# Minibinder design against an Hpt domain-containing protein

The target was an Hpt domain-containing protein from Micrococcaceae.

Target sequence: MPEEALFDPQIIHTLAANLGNKALAYRFLSDYLDLLPRRKSRIIDALGDRDPEVAMDAILSLKITSAMVGAQDAENRCRILQSLVTQGNLGTAALEATALGNSIDALAADAQQILTFHDLLSPGGG

Starting binder: SEEERQELLEKALKVILNPDDPEIIKKLDADDRKIKKFIVELVGEYKNEDDVLYIVRKAIKIFRESQ

The two are predicted to dock like this:
């Protein structure tokens, strides 16, 4: 059961307005969701390999794209991971990566509902 | 034209989403100035300089692949 709203629909709606293109915003969200398993694996593998540079790169990539689509829990957990890796606390970072993985799994599991929810909140195509 | 603007925005979004190698930004800086501008605008005021730089560096690789 997700504890918080997984997406803030106003953020996706704002992205669509900034682009002047709802279809493009929808595609960005869809691509984001499709890439989540790879992004999870890259973070976990880099931390397991004790490679903080690769881990930071993967964490920042996910953090920024999560912010842009409104995946606020994933963004927040990336922020925590970023801090831990910066401090050199890779043991705690690996534990926090499990919590991020759960957030990512919830997003991926709800991907169809998330895409449908976006469509329902933005009923005009243009 | 607005159609060219929309194409550049699409490329900027793909780059933001699929960053690979920060070093590529330096090689494509002259060709990717408009895409870099859109990436900065789309990321907004959210990020400190390091976050934006990571995304922009990865932006260029995806741009090359979409040509």
């Amino acid at each position: 059961m997700p504890e918080e709203a997984l997406f803030d629909p106003q953020i996706i709606h704002t992205l669509a307005a900034n682009l002047g293109n709802k279809a493009l915003a929808y595609r960005f969200l869809s691509d984001y969701l499709d890439l989540l398993p790879r992004r999870k694996s890259r973070i976990i593998d880099a931390l397991g390999d004790r490679d903080p540079e690769v881990a930071m790169d993967a964490i920042l990539s996910l953090k920024i794209t999560s912010a842009m689509v409104g995946a606020q829990d994933a963004e927040n957990r990336c922020r925590i991971l970023q801090s831990l890796v910066t401090q050199g606390n890779l043991g705690t970072a690996a534990l926090e990566a499990t919590a991020l993985g759960n957030s990512i799994d919830a997003l991926a599991a709800d991907a169809q509902q998330i895409l449908t929810f976006h469509d329902l909140l933005s009923p005009g195509g243009g | 034209s607005e159609e060219e603007r929309q194409e550049l925005l699409e490329k900027a979004l793909k780059v933001i989403l699929n960053p690979d190698d920060p070093e590529i930004i330096k090689k494509l800086d002259a060709d990717d100035r408009k895409i870099k501008k859109f990436i900065v605008e789309l990321v907004g005021e959210y990020k400190n300089e390091d976050d934006v730089l990571y995304i922009v560096r990865k932006a260029i690789k995806i741009f090359r692949e979409s040509q």

All structures and outcomes described here were computed with a structural model, so they are plausible predictions that no measurement has confirmed.

## The helical binding face

Trial 1, Y46I/D51V/I55V, ranked worse than the starting design, which remained the current lead. Binder Tyr46 had rested on target Ala67, while binder Asp51 and Ile55 lay against target Ile64, with Asp51 also forming a salt bridge to target Lys63. The variant could not be placed reliably, but three smaller or nonpolar side chains probably gave up both packing and the charge pair.

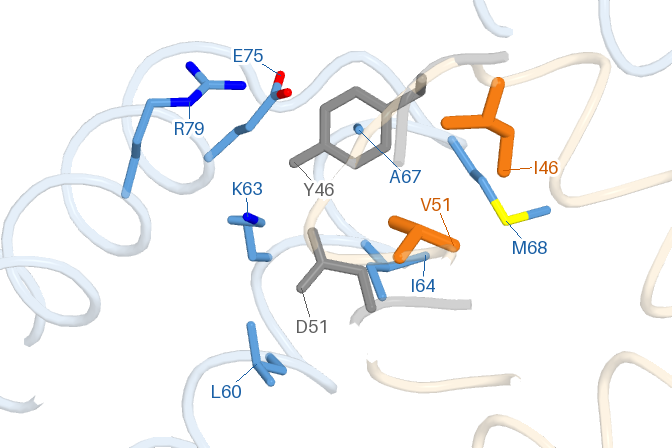
Y46I and D51V laid onto the earlier pose near target Lys63, Ile64 and Ala67, with old side chains gray, new ones orange and target residues blue. Dashes in these pictures mark polar contacts in a single prediction; the text goes by what most predictions agree on, which may be fewer bonds.

In trial 2, E10K/D20E sent computed binding sharply down. Binder Glu10, on helix 1, had touched target Leu24 and paired with target Arg27, whereas binder Asp20 had no stable partner. No dependable pose emerged, though repulsion between the new lysine and Arg27 was a likely cause.

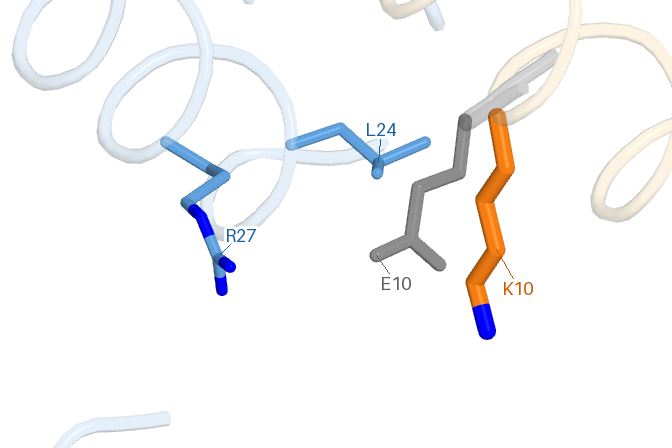
E10K beside target Leu24 and Arg27.

Trial 3, L13I/K58R, was far inferior by the score. Binder Leu13 had nestled among target Leu19, Leu24 and Phe28, and binder Lys58 had formed a salt bridge with target Asp57. Both replacements preserved chemical character, yet the binding mode became uncertain, suggesting that shape mattered at one or both sites.

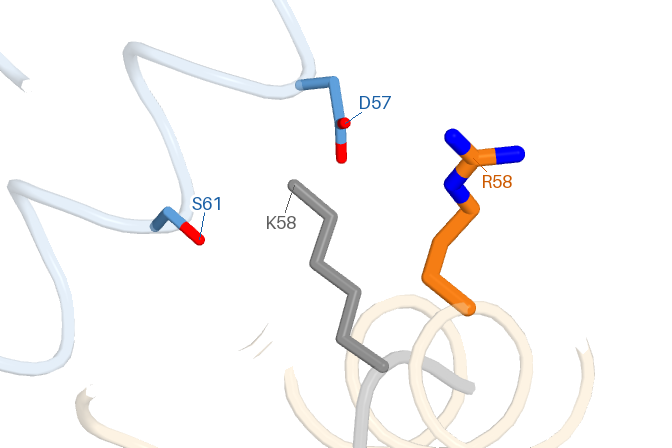
K58R laid onto the earlier pose, near target Asp57 and Ser61.

With L13F/Y46R in trial 4, predicted affinity decreased greatly. The model found no convincing arrangement for the complex. Phenylalanine may have crowded the hydrophobic patch around target Phe28, and arginine may have brought an unsuitable charge to where the binder's tyrosine had met target Ala67.

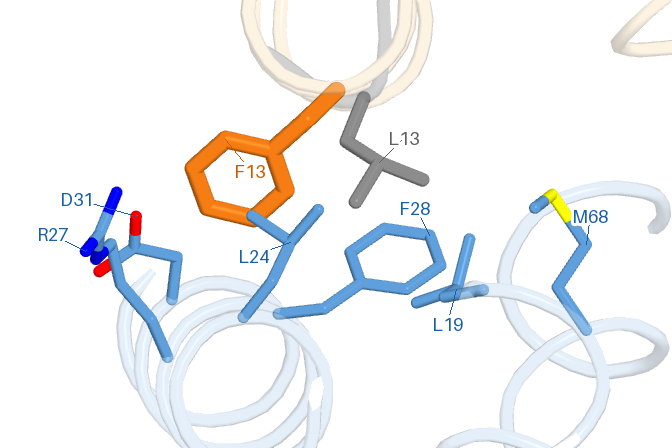
L13F among target Leu19, Leu24 and Phe28.

Trial 5, I16Y/L17W/P19S, ranked far worse. Binder Ile16 had leaned on target Met68, and binder Leu17 had been surrounded by target Phe28, Asp31, Tyr32, Leu35 and Thr65; the binder's loop residue Pro19 only grazed the surface. The new pose was unresolved, but two large aromatics could have overfilled space suited to aliphatic side chains.

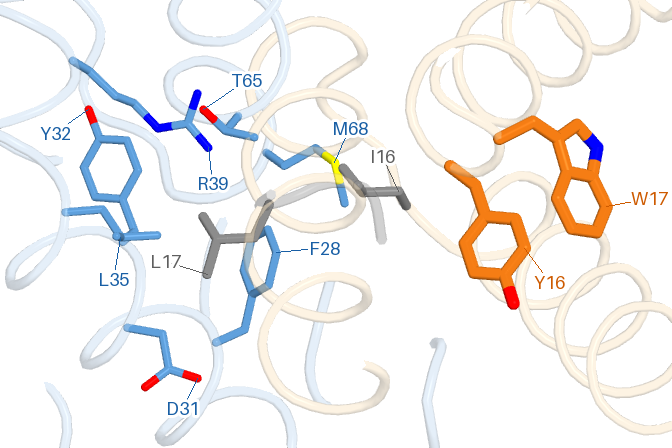
L17W and I16Y laid onto the earlier pose, near target Phe28, Leu35, Thr65 and Met68.

Computed binding went far down with Q6L/L42R/Y46R in trial 6. Binder Gln6 had hydrogen-bonded to target Asn21 and the backbone of target Leu19, which a leucine side chain cannot do. The arginines added charge where the binder had met nonpolar target Leu19 and Ala67. Either effect could have hurt, and no trustworthy pose was available to check.

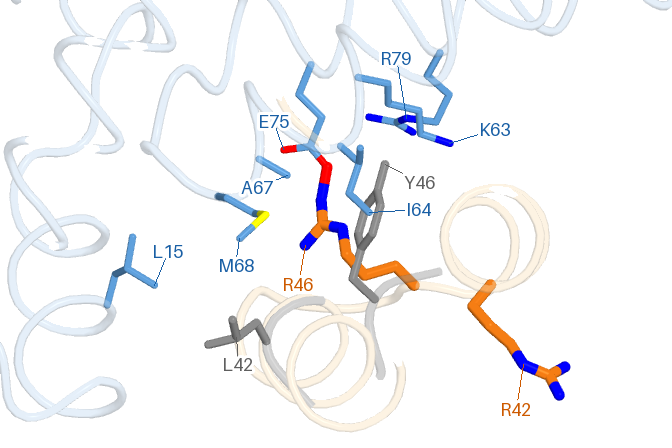
Y46R and L42R with target Leu15, Ile64, Ala67 and Met68.

Trial 7 introduced E10Q/L13Y/Y54F and proved much inferior by the score. Its geometry stayed uncertain. Glutamine removed the charge that had paired with target Arg27, and tyrosine brought bulk and a hydroxyl to the hydrophobic site of binder Leu13. Binder Tyr54, previously against target Asp57 and Leu60, lost its own hydroxyl. Any of these might have contributed.

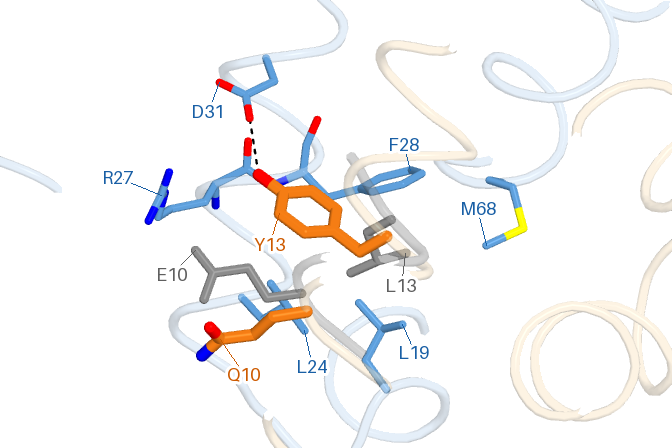
L13Y and E10Q near target Leu24, Arg27 and Phe28.

## The end of helix 1 and the adjoining loop

In trial 8, P19L/E45P greatly increased predicted affinity and became the current lead. Binder Leu19 only brushed target Asp57 and Ser61, and binder position 45 had no lasting contact before or after.

The contacts that changed most lay elsewhere. The backbone of binder Leu17 gained a hydrogen bond to target Ser61, and binder Asp20 gained a salt bridge to target Arg39 and a backbone hydrogen bond to target Arg42. Meanwhile, binder Leu42 left target Leu19. Removing the rigid proline may have let the loop settle against the target, although the effect of E45P was not separated out.

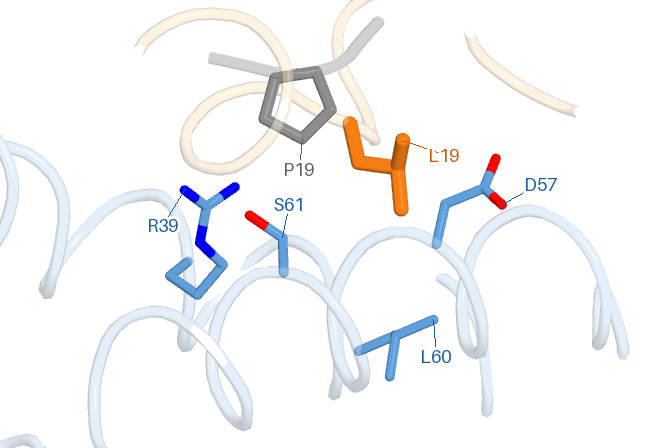
P19L near target Arg39, Asp57 and Ser61.

Trial 9 added E2Q/L19E/K61I to that design and ranked far worse. Binder positions 2 and 61 stayed out of contact. Binder Glu19 hydrogen-bonded to target Ser61, but the backbones of binder Ile16 and Leu17 lost their bonds to that serine, as did binder Asp20 to target Arg42. The glutamate may have competed for Ser61, and new packing against target Phe28 and Ile11 apparently did not compensate.

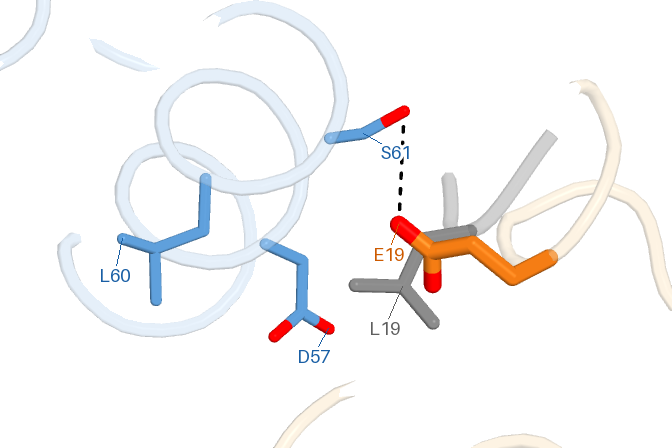
L19E beside target Asp57, Leu60 and Ser61.

Predicted affinity decreased steeply in trial 10, with R5I/N18Q/Y46I. The variant had no well-defined placement. Isoleucine could not reproduce the hydrogen bonds from binder Arg5 to the backbone of target Asn18 and Leu19, and probably covered target Ala67 and Met68 less well than binder Tyr46. Binder Asn18 had made only glancing contact.

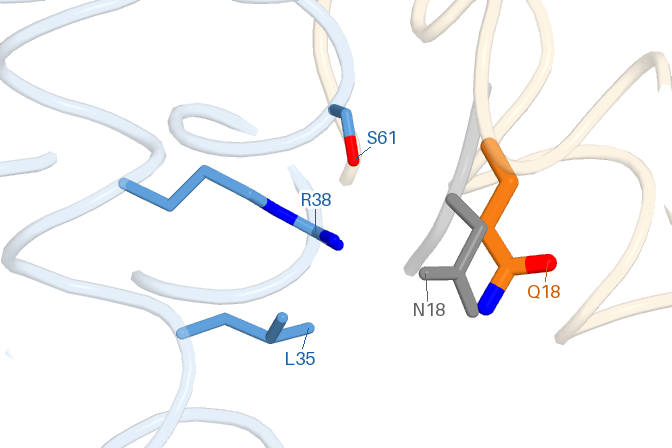
N18Q laid onto the earlier pose, near target Leu35, Arg38 and Ser61.

Trial 11, L17W/Y46I, was far inferior to the current lead by the score. With the pose in doubt, one reading was that tryptophan was too large for the site around target Phe28, Leu35 and Thr65. Losing the ring over target Ala67 and Met68 may also have been costly.

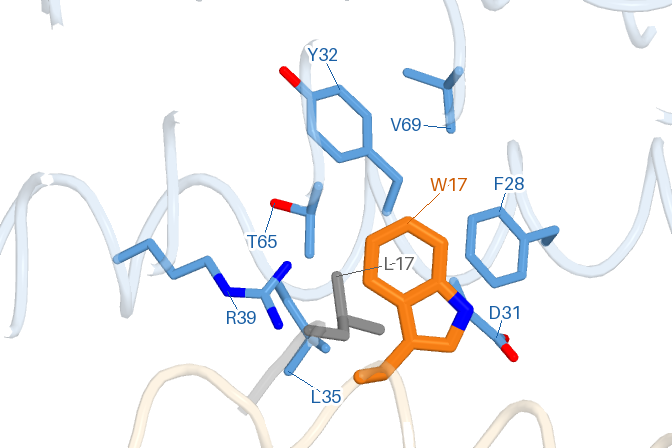
L17W among target Phe28, Tyr32, Leu35 and Thr65.

For L17F/V43T in trial 12, computed binding went down markedly. The binder could not be positioned with certainty. Even phenylalanine may have been a poor fit in place of binder Leu17, while threonine introduced a hydroxyl where binder Val43 had met hydrophobic target Ile64.

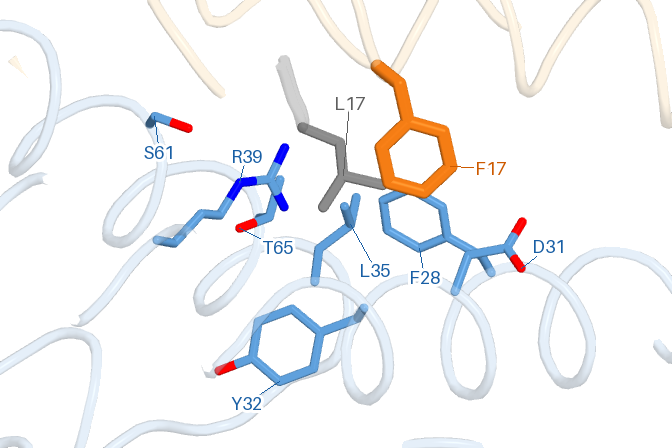
L17F among target Phe28, Leu35, Ser61 and Thr65.

Trial 13, L13F/N18E/L19R, ranked much worse. It put a ring at the binder position facing target Leu19, Leu24 and Phe28, and charges at two positions that had skimmed target Ser61. Crowding or a disturbed loop were both possible, but the complex was too uncertain to distinguish them.

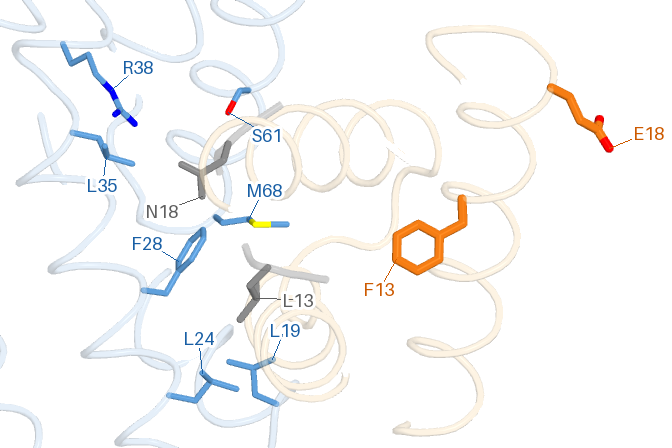
L13F and N18E laid onto the earlier pose, near target Leu24, Phe28, Leu35 and Arg38.

## The hydrophobic patches and their polar rim

Trial 14, Q6M/Y46F/I55V, left predicted affinity about unchanged and was not carried forward. Binder Phe46 kept the contacts with target Ala67 and Met68 and also reached target Ile11, Thr14 and Leu15, while binder Val55 still met target Ile64. Binder Met6 touched target Asn21 without the glutamine's hydrogen bonds, and the binder's backbone bonds to target Ser61 disappeared. Broader packing may have offset the polar losses.

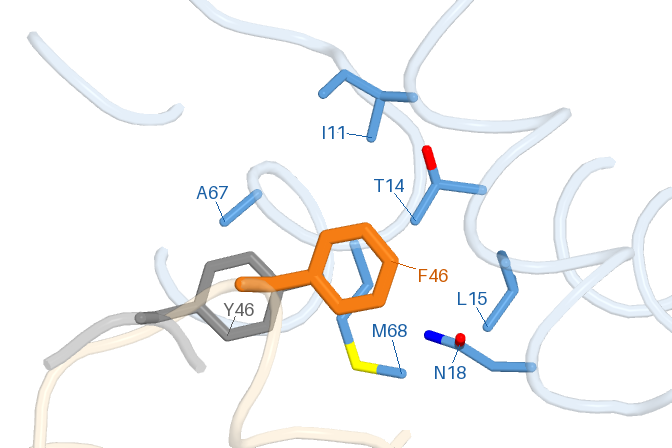
Y46F near target Ile11, Thr14, Leu15, Ala67 and Met68.

In trial 15, L9T/L13E drove computed binding far down. Both binder leucines had rested on target Leu19, with Leu13 also covering target Leu24 and Phe28. Neither polar replacement held a contact, and the binder adopted a different pose, probably because burying a glutamate against that hydrophobic surface was unfavorable.

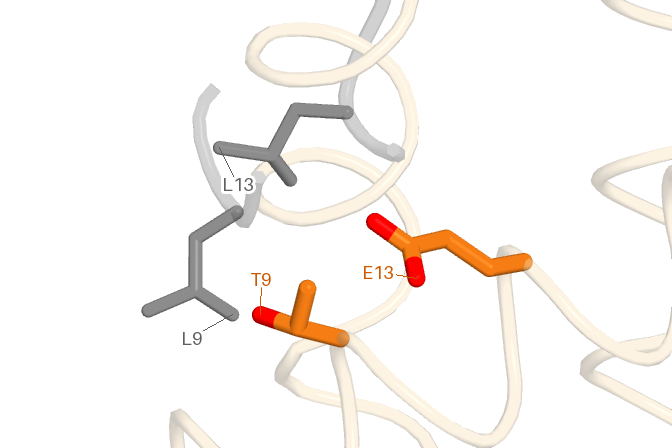
L13E and L9T, with the old binder laid onto the variant's pose.

Trial 16, K11I/N18H/K47T, was far superior by the score and became the current lead. Binder His18 settled against target Leu35, which the asparagine had only grazed. Binder Thr47 met target Ile64, where the lysine had lacked a stable contact. Binder Ile11 stayed unengaged, and binder Leu17 lost touch with target Tyr32. Extending the packing in two places plausibly explained the gain, but no replacement was tested alone.

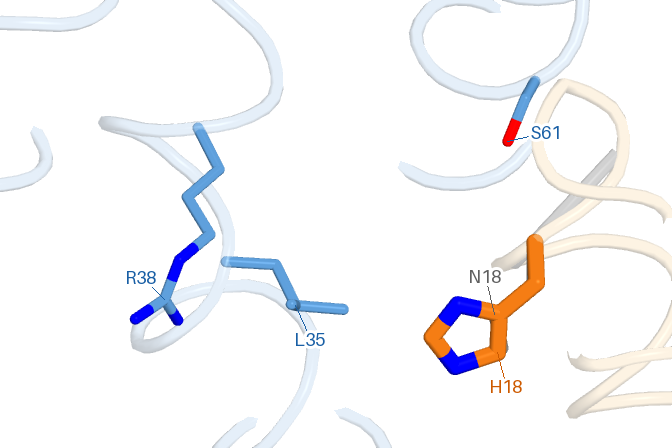
N18H beside target Leu35, Arg38 and Ser61.

Applied to that design in trial 17, L19M/K58P ranked far worse. Binder Lys58 had formed salt bridges with target Glu53 and Asp57; proline held no contact and may also have distorted helix 4. Binder Met19 lay against target Ser61, but binder Ile16 and Leu17 lost their backbone bonds to it. Added packing on target Phe28, Tyr32 and Met68 seemed insufficient to make up the difference.

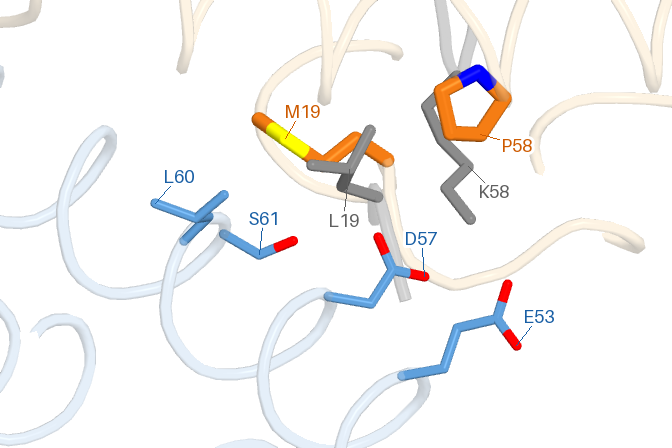
K58P and L19M near target Glu53, Asp57 and Ser61.

## The whole interface

The best design came from trial 16. It carried K11I/N18H/P19L/E45P/K47T, ranked far better than the start and had a confidently predicted interface.

Final binder: SEEERQELLEIALKVILHLDDPEIIKKLDADDRKIKKFIVELVGPYTNEDDVLYIVRKAIKIFRESQ

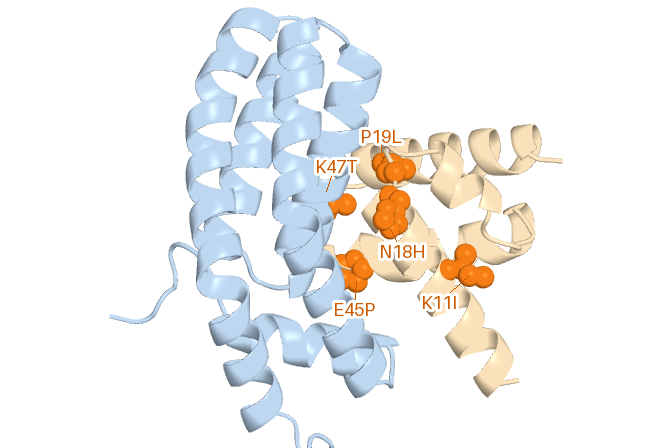
The final complex, with the target pale blue, the binder pale orange and side chains that differ from the start as orange spheres.

The predictions favored leucines at binder positions 9, 13 and 17, covering target Leu19, Leu24, Phe28 and Leu35. They also favored an aromatic ring at binder position 46 over target Ala67 and Met68, compact binder Val43 and Thr47 against target Ile64, and binder His18 against target Leu35.

Around this core, the preferred design kept complementary polar groups. Binder Arg5 and Gln6 bonded to the backbone of target Leu19, and binder Glu10, Asp20 and Asp51 paired with target Arg27, Arg42 and Lys63, respectively. Binder Tyr54 and Lys58 engaged target Asp57, with the lysine also reaching target Glu53. Leucine at binder position 19 accompanied a backbone arrangement that bonded to target Ser61 and Arg42.

The predictions argued against aromatic, beta-branched or charged residues at binder position 13, aromatics at 17, isoleucine or arginine at 46, and removing the charges at 10, 51 or 58. Because every trial combined replacements, these preferences remain inferences from recurring patterns and modelled contacts.